# A minibinder against a bacterial BON domain-containing protein

Target sequence: MSQKDDDRAIAKTARGAMARSSLDISELNIVCVGGFIDLQGKVRAPRGGAGTVSVKREFEQIKVLVRSVRGVKDVRGDRVILIEAS

Starting binder, 93 residues: SETLDDIINRMLEEAQDADTLDENVVVLVKTHKKMKAYAKDHPEDRKEYLNVMKGLLVRFRKVKKLKPKIKASIEKTLAEINKDLAEVKAAEQ

Modelled complex:
Amino acid sequence: MSQKDDDRAIAKTARGAMARSSLDISELNIVCVGGFIDLQGKVRAPRGGAGTVSVKREFEQIKVLVRSVRGVKDVRGDRVILIEAS
Amino acid sequence: SETLDDIINRMLEEAQDADTLDENVVVLVKTHKKMKAYAKDHPEDRKEYLNVMKGLLVRFRKVKKLKPKIKASIEKTLAEINKDLAEVKAAEQ
């Protein structure tokens, strides 16, 4: 199995795990290279939800979850723009 | 116009599509050269792009199953990046 197939499977699993979150990740890009996950783009508060969710806190929990996915060596999301509810 | 984030995104997606770990690194090293050209037109982004490329390449230093030529390329490229970062730091004084 090629490295590309491994990385795409890891990224797909990570995307599935992140999709269970209440956060709006429609503008979030997830890329896996050599088992390293890089997150880029934007993450927003839940659509139609109450404005009580801390996007920053929830995103840190998401990164922890993604780090536990089989094959993930590390997760970086330092360039992700976090947009809190008003 | 194309932003630093757009370039990084495209580079990571190309690297993800590579068939081997050695090819992942080749894409990253190739992108460093392209970003040097970008930085000439966007000097305000130079420090940020250098830090991004450093972070991406440092992760591969611990990967055991890279060919010796690829390992050498990582070290050479990191040395160039660190030299350029030292220049940036000196200019900020």
């Amino acid at each position: 199995m090629s490295q590309k197939d491994d990385d795409r499977a890891i990224a797909k699993t990570a995307r599935g795990a992140m999709a269970r979150s209440s956060l709006d990740i429609s503008e979030l890009n997830i890329v896996c290279v050599g088992g390293f996950i890089d997150l880029q783009g934007k993450v927003r508060a839940p659509r139609g939800g109450a404005g009580t969710v801390s996007v920053k806190r929830e995103f840190e929990q998401i990164k922890v979850l993604v780090r536990s996915v089989r094959g993930v060596k590390d997760v970086r999301g330092d360039r992700v723009i976090l947009i809190e509810a008003s | 116009s194309e932003t630093l984030d757009d370039i990084i995104n495209r580079m990571l997606e190309e690297a993800q599509d590579a068939d081997t770990l050695d090819e992942n690194v080749v894409v990253l090293v190739k992108t460093h050269k392209k970003m040097k050209a970008y930085a000439k037109d966007h000097p305000e982004d130079r420090k940020e792009y250098l830090n991004v490329m450093k972070g991406l390449l440092v992760r591969f230093r611990k990967v055991k199953k890279l060919k010796p030529k690829i390992k050498a390329s990582i070290e050479k490229t990191l040395a160039e990046i660190n030299k350029d970062l030292a220049e940036v730091k000196a200019a900020e004084q």

The site on the target, a bacterial BON domain-containing protein, centres on strands carrying the hydrophobic V31, V33 and F36 beside the polar D38 and Q40. Around them lie a helix bearing Q3 and K4 and loops bearing G34, R76 and R79. The binder meets this surface with its first three helices and the loop after helix 1.

All structures and outcomes here are computed predictions, and real binding may differ. Each trial modifies the incumbent, the best design so far, and is compared with it.

## Around the target's V33

Trial 1 makes the change F60->L in binder helix 3, where the phenylalanine rests on target V33 and F36. When the two designs are compared, the predicted advantage in binding goes to the incumbent. The variant has no reliable placement on the target. Leucine is hydrophobic too, but probably covers this patch less well than an aromatic ring.

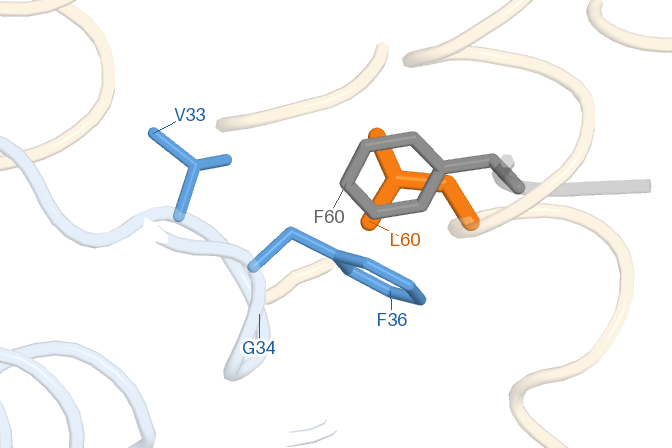
F60->L beside target V33, G34 and F36, with the old side chain gray, the new one orange and target residues blue. Only one of the repeated predictions is pictured each time, with dashes for its possible hydrogen bonds; the discussion ignores those that don't recur across predictions.

Trial 2 combines T20->M, N24->Y and R59->S. The binder's loop residue T20 grazes target Q3, while N24 in helix 2 touches target V33 and hydrogen-bonds to the G34 backbone. Binder R59 in helix 3 lies against target F36 and R76 and forms a salt bridge with D38. In the modelled complex, the variant is predicted to bind less favorably than the incumbent. Its position is uncertain, and although losing the polar contacts could matter, no single change can be blamed.

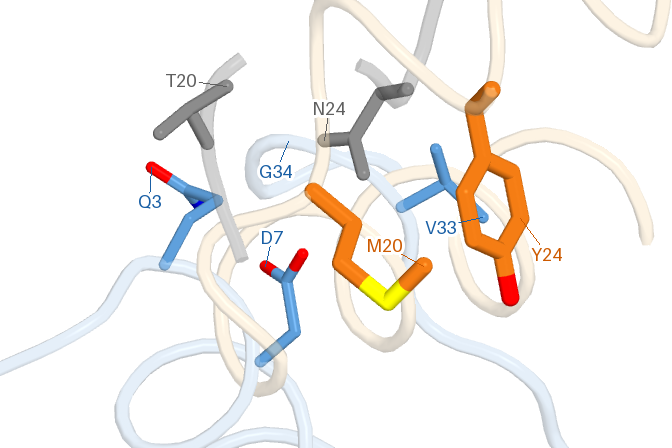
N24->Y and T20->M, laid onto the incumbent's pose, near target Q3, D7, V33 and G34.

Trial 3 tests A15->R in binder helix 1, where alanine sits against target V33. Were the binder to take on this change, the expected result would be a loss of binding. No dependable complex emerges, perhaps because a long, charged side chain fits poorly where a methyl group meets a valine.

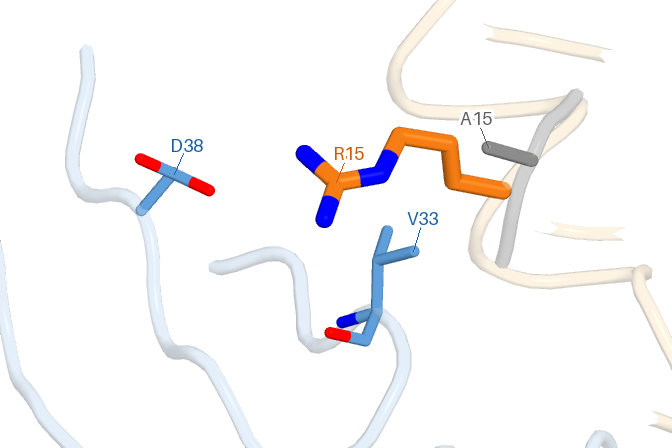
A15->R, laid onto the incumbent's pose, near target V33 and D38.

Trial 4 introduces Q16->F in helix 1. The binder's glutamine touches target V31 and hydrogen-bonds to the C32 backbone. This variant's predicted binding is weaker than the incumbent's, and its placement is unresolved. A rigid, nonpolar ring may suit this stretch of strand less well than a flexible amide.

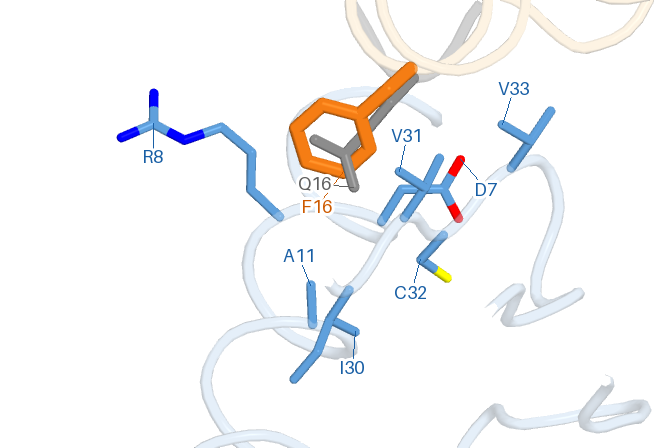
Q16->F with target R8, A11 and the I30 to V33 segment.

## Facing the target's D38

Trial 5 makes the change L56->W in binder helix 3, where leucine only brushes target D38. In predicted binding, the variant holds a large advantage over the incumbent. Tryptophan packs against target V33 and D38, probably filling space that leucine leaves open.

The surrounding contacts shift too. Binder D19 reaches target S2, the G55 backbone hydrogen-bonds to target R76, and R59 bonds to the target's I37 backbone. Binder I8 leaves target R79, L12 leaves target D38, and Q16 loses its bond to target C32. W56 is carried forward.

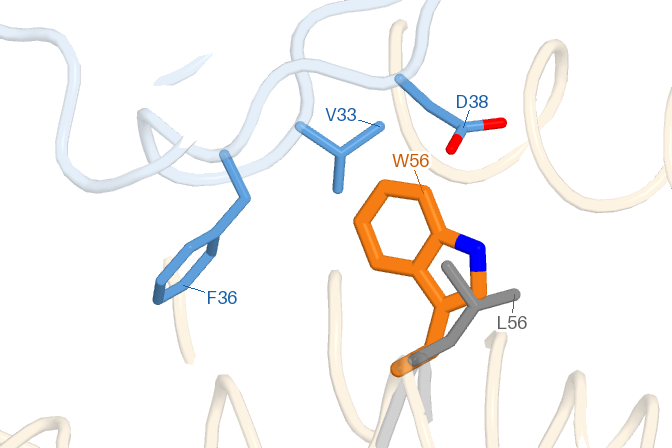
L56->W with target V33, F36 and D38.

Trial 6 tests R59->T. The binder's arginine now lies along target F36, D74 and R76, bonding to the I37 backbone and pairing with D74, despite the nearby positive charge of R76. The variant is predicted to bind far less favorably than the incumbent and has no well-defined position. Threonine likely lacks both the reach and the charge for these contacts.

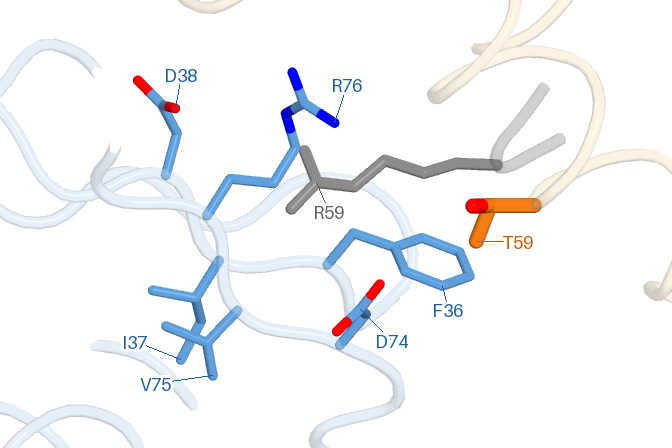
R59->T with target F36, I37, D38, D74 and R76.

Trial 7 introduces L12->Y in binder helix 1, where leucine touches target V31. The expected result of this change is an improvement in binding. Tyrosine keeps V31, extends to target Q40 and hydrogen-bonds to D38. A ring tipped with a hydroxyl seems well suited to this boundary between hydrophobic and polar surface. Elsewhere, binder G55 loses its bond to target R76, and binder R59 no longer sits close to that residue's like charge. Y12 joins the incumbent.

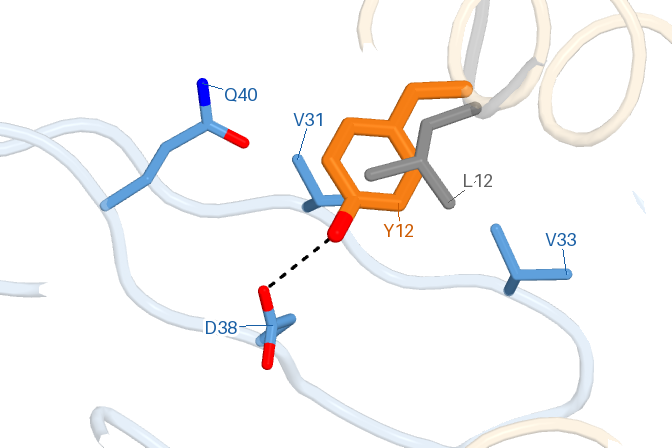
L12->Y with target V31, V33, D38 and Q40.

## Helices 4 and 1 and the loop after helix 3

Trial 8 makes the change P68->K in binder helix 4, where proline has no lasting contact with the target. The variant's predicted binding is about on par with the incumbent's. Lysine also stays clear of the target, which probably accounts for the tie. A hydrogen bond appears between binder N9 and target Q40, but the incumbent stays.

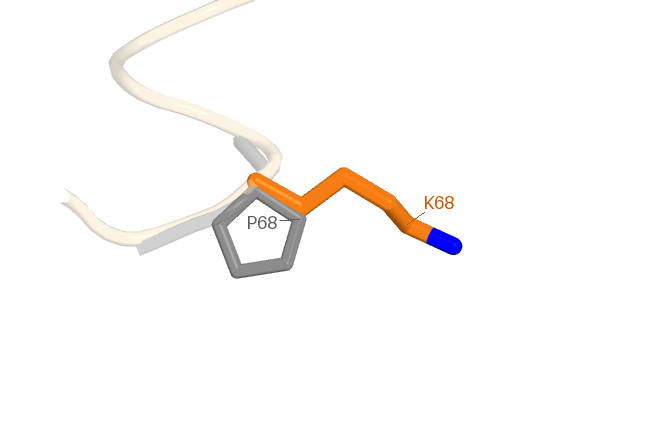
P68->K, with no target residue close enough to be drawn.

Trial 9 tests Q16->W. The binder's glutamine now makes only glancing contact with target K4 and the I30 to V33 segment. The predicted comparison of binding favors the incumbent. Tryptophan lies against target R8 and A11 instead, and binder D17 switches its salt bridge from target K4 to R8. As with phenylalanine, a bulky ring may disturb the local fit even when it finds contacts of its own.

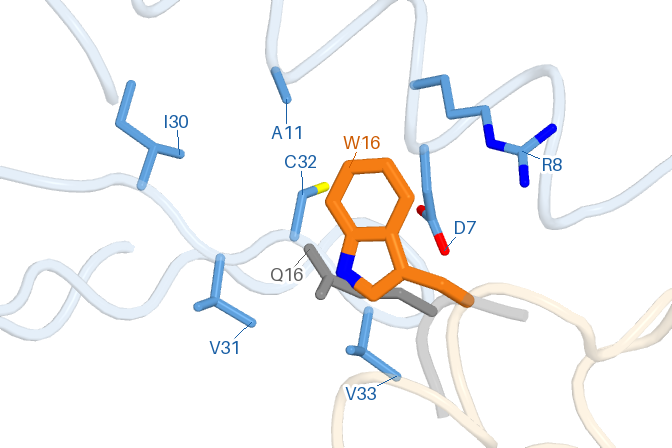
Q16->W with target R8, A11 and the I30 to V33 segment.

Trial 10 introduces V63->I in the binder loop after helix 3, where valine rests on target F36. In the modelled complex, the variant is expected to bind about as favorably as the incumbent. Isoleucine makes the same contact, so its extra carbon seems to add little, and V63 stays.

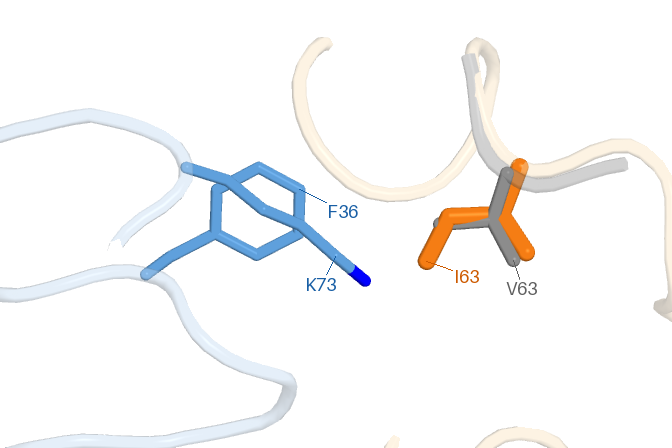
V63->I with target F36 and K73.

Trial 11 combines N9->D, A15->N and V63->K. Binder N9 in helix 1 skims target Q40, A15 touches target V33, and V63 touches target F36. Together, these changes would be expected to cause a large loss of binding.

Each new residue keeps its predecessor's contact, and K63 adds a hydrogen bond to the target's G34 backbone. However, binder D17 loses its salt bridge with target K4, L21 leaves target G34, and R59 again approaches the like charge of target R76. Placing polar groups against V33 and F36 may be costly, but the individual effects cannot be separated.

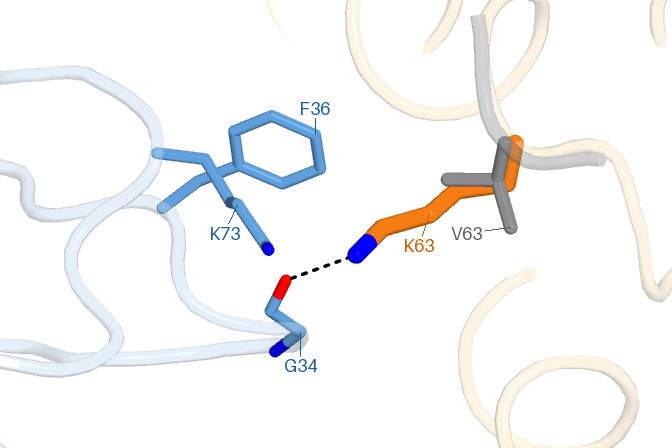
V63->K with target G34, F36 and K73.

## Across helices 1, 2 and 3

Trial 12 combines Y12->H, N24->F and R59->L. Binder Y12 touches target V31 and Q40 and bonds to D38, while binder N24 rests on target V33. Binder R59 contacts target F36, I37, D74 and R76. This variant's predicted binding is far weaker than the incumbent's, with no trustworthy placement. Removing the arginine fits the result for R59->T, though the other changes may contribute.

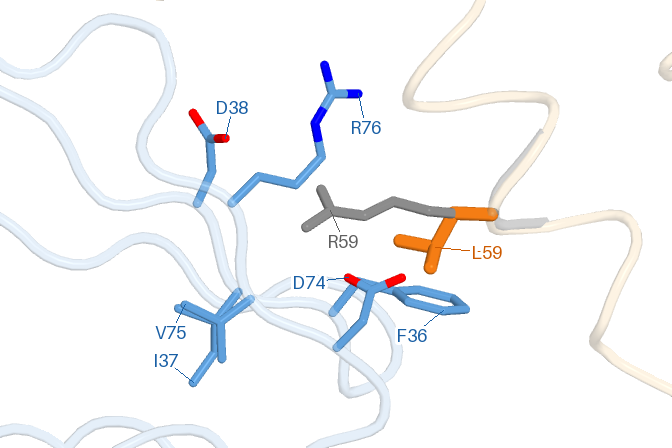
R59->L, laid onto the incumbent's pose, near target F36, I37, D38, D74 and R76.

Trial 13 combines N24->Q, V52->F and G55->S. Binder N24 touches target V33, while in helix 3, V52 and G55 only graze target R79 and R76, respectively. The predicted advantage in binding goes to the variant.

Q24 keeps V33 and hydrogen-bonds to target D7 and the G34 backbone, plausibly through its longer reach. S55 hydrogen-bonds to target R76, while F52 just brushes target D38. That aspartate also gains packing from binder Y12, a hydrogen bond from W56 and a salt bridge from R59. Binder E48 loses its salt bridge with target R79, and F60 leaves target G34. The richer polar network may explain the gain, but no change can be credited alone. All three are carried forward.

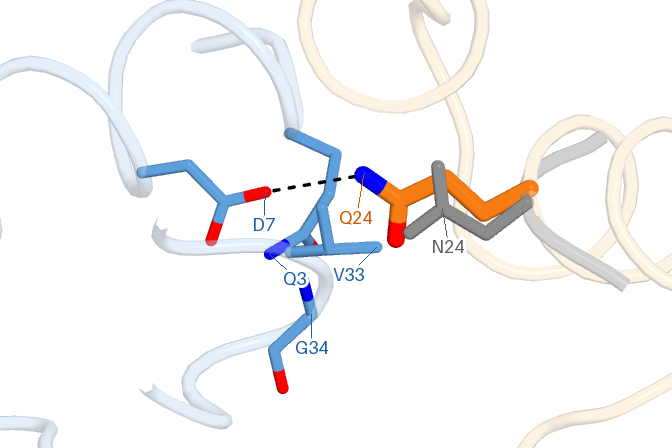
N24->Q with target Q3, D7, V33 and G34.

## Around the target's G34 and F36

Trial 14 tests F60->R, replacing the binder ring that spans target V33 and F36. The variant is predicted to bind less favorably than the incumbent. Arginine retains only F36, and binder L21 loses touch with target G34. As the leucine variant also suggests, this position seems to need a broad hydrophobic face.

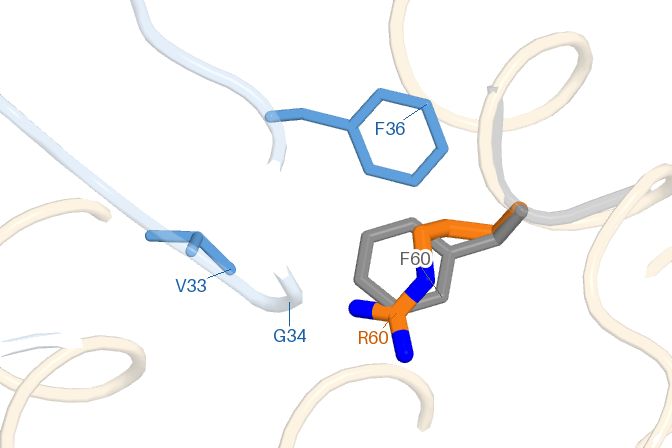
F60->R with target V33, G34 and F36.

Trial 15 introduces L21->S in binder helix 2, where leucine lies against target Q3 and G34. Essentially no change in binding is expected. Serine hydrogen-bonds to Q3, which may offset the lost packing. L21 stays.

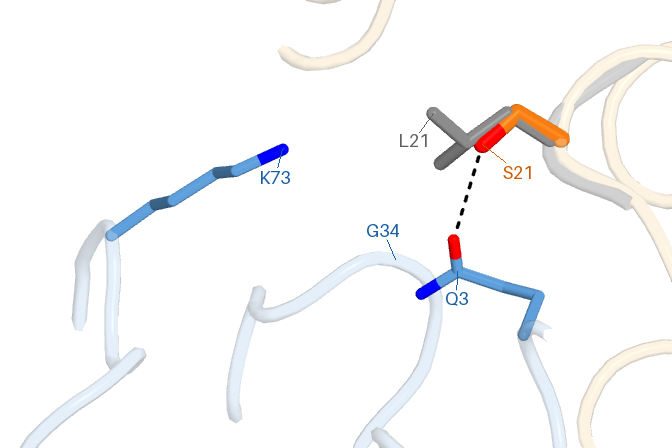
L21->S with target Q3, G34 and K73.

Trial 16 revisits V63->I on the current incumbent, whose valine still touches target F36. The variant's predicted binding is roughly level with the incumbent's. Isoleucine again preserves the contact, suggesting that either branched side chain serves, and V63 stays.

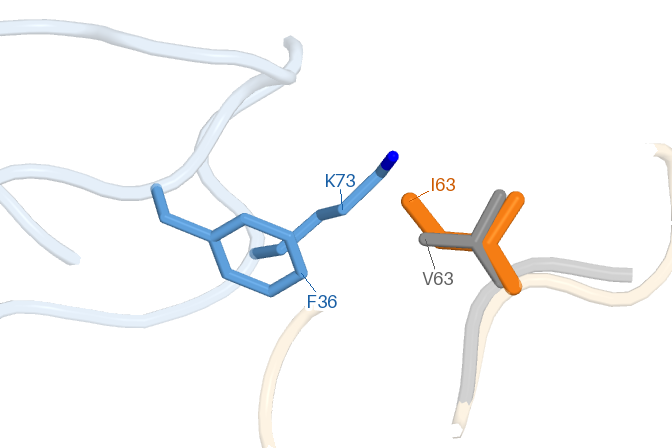
V63->I with target F36 and K73.

## Along the target's strands

Trial 17 restores starting residues with Y12->L, Q24->N and W56->L. Binder Y12 covers target V31, D38 and Q40, and W56 covers target V33, F36 and D38; both hydrogen-bond to D38. Binder Q24 contacts target D7, V33 and G34. Predicted binding favors the incumbent by a wide margin, and the variant has no settled position. This agrees with the separate gains from Y12 and W56, but leaves the contribution of Q24 unknown.

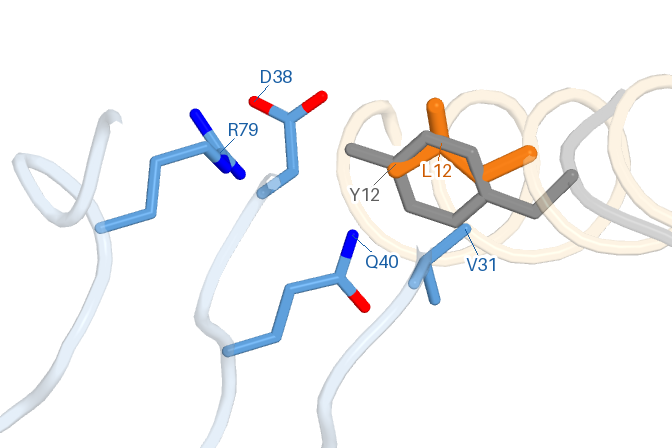
Y12->L with target V31, D38, Q40 and R79.

Trial 18 combines D5->E, Q16->L and F60->L. Binder D5 in helix 1 forms a salt bridge with target R79, Q16 touches target V31, and F60 spans target V33 and F36. In the modelled complex, the variant is expected to bind far less favorably than the incumbent.

E5 keeps the salt bridge, L16 trades V31 for a backbone hydrogen bond with target R8, and L60 retains only F36. Binder Y12 loses its packing on target D38, W56 loses its bond to it, and L21 leaves target G34. Earlier trials make positions 16 and 60 the likelier causes, without apportioning the loss.

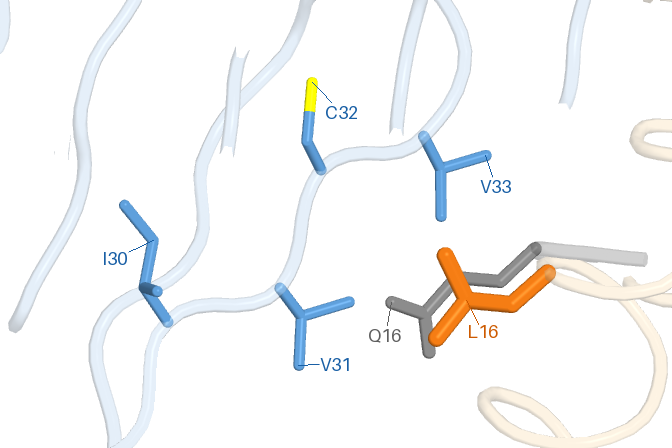
Q16->L with target I30, V31, C32 and V33.

## What this target asks of a binder

The best design comes from trial 13 and carries L12->Y, N24->Q, V52->F, G55->S and L56->W. Its interface is modelled with confidence, and its predicted binding is far better than the starting binder's.

Final sequence: SETLDDIINRMYEEAQDADTLDEQVVVLVKTHKKMKAYAKDHPEDRKEYLNFMKSWLVRFRKVKKLKPKIKASIEKTLAEINKDLAEVKAAEQ

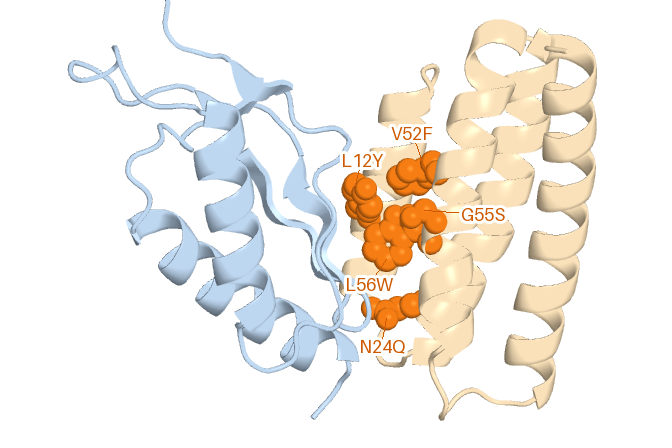
The whole final complex, with the target pale blue, the binder pale orange and side chains that differ from the start as orange spheres.

The predictions favor aromatic binder residues over the target's strands. Tryptophan at 56 and tyrosine at 12 cover hydrophobic surface while hydrogen-bonding to target D38, and phenylalanine at 60 spans target V33 and F36. Position 59 favors arginine, which reaches target D38, D74 and the I37 backbone.

Around this core, the predictions favor a small alanine at binder position 15 and glutamine at 16. Glutamine at 24 and serine at 55 add hydrogen bonds, though their benefit is seen only together with F52. The binder's D5 and D17 pair with target R79 and K4, and its backbone at 18 and 19 bonds to target K4 and Q3. There is latitude for serine at 21, isoleucine at 63 and lysine at 68.

The predictions argue against shortening binder R59, replacing F60 with leucine or arginine, putting aromatic rings at 16, or placing large or polar groups at 15. Added bulk appears to pay where it fills a gap and matches both the hydrophobic and polar parts of the target surface.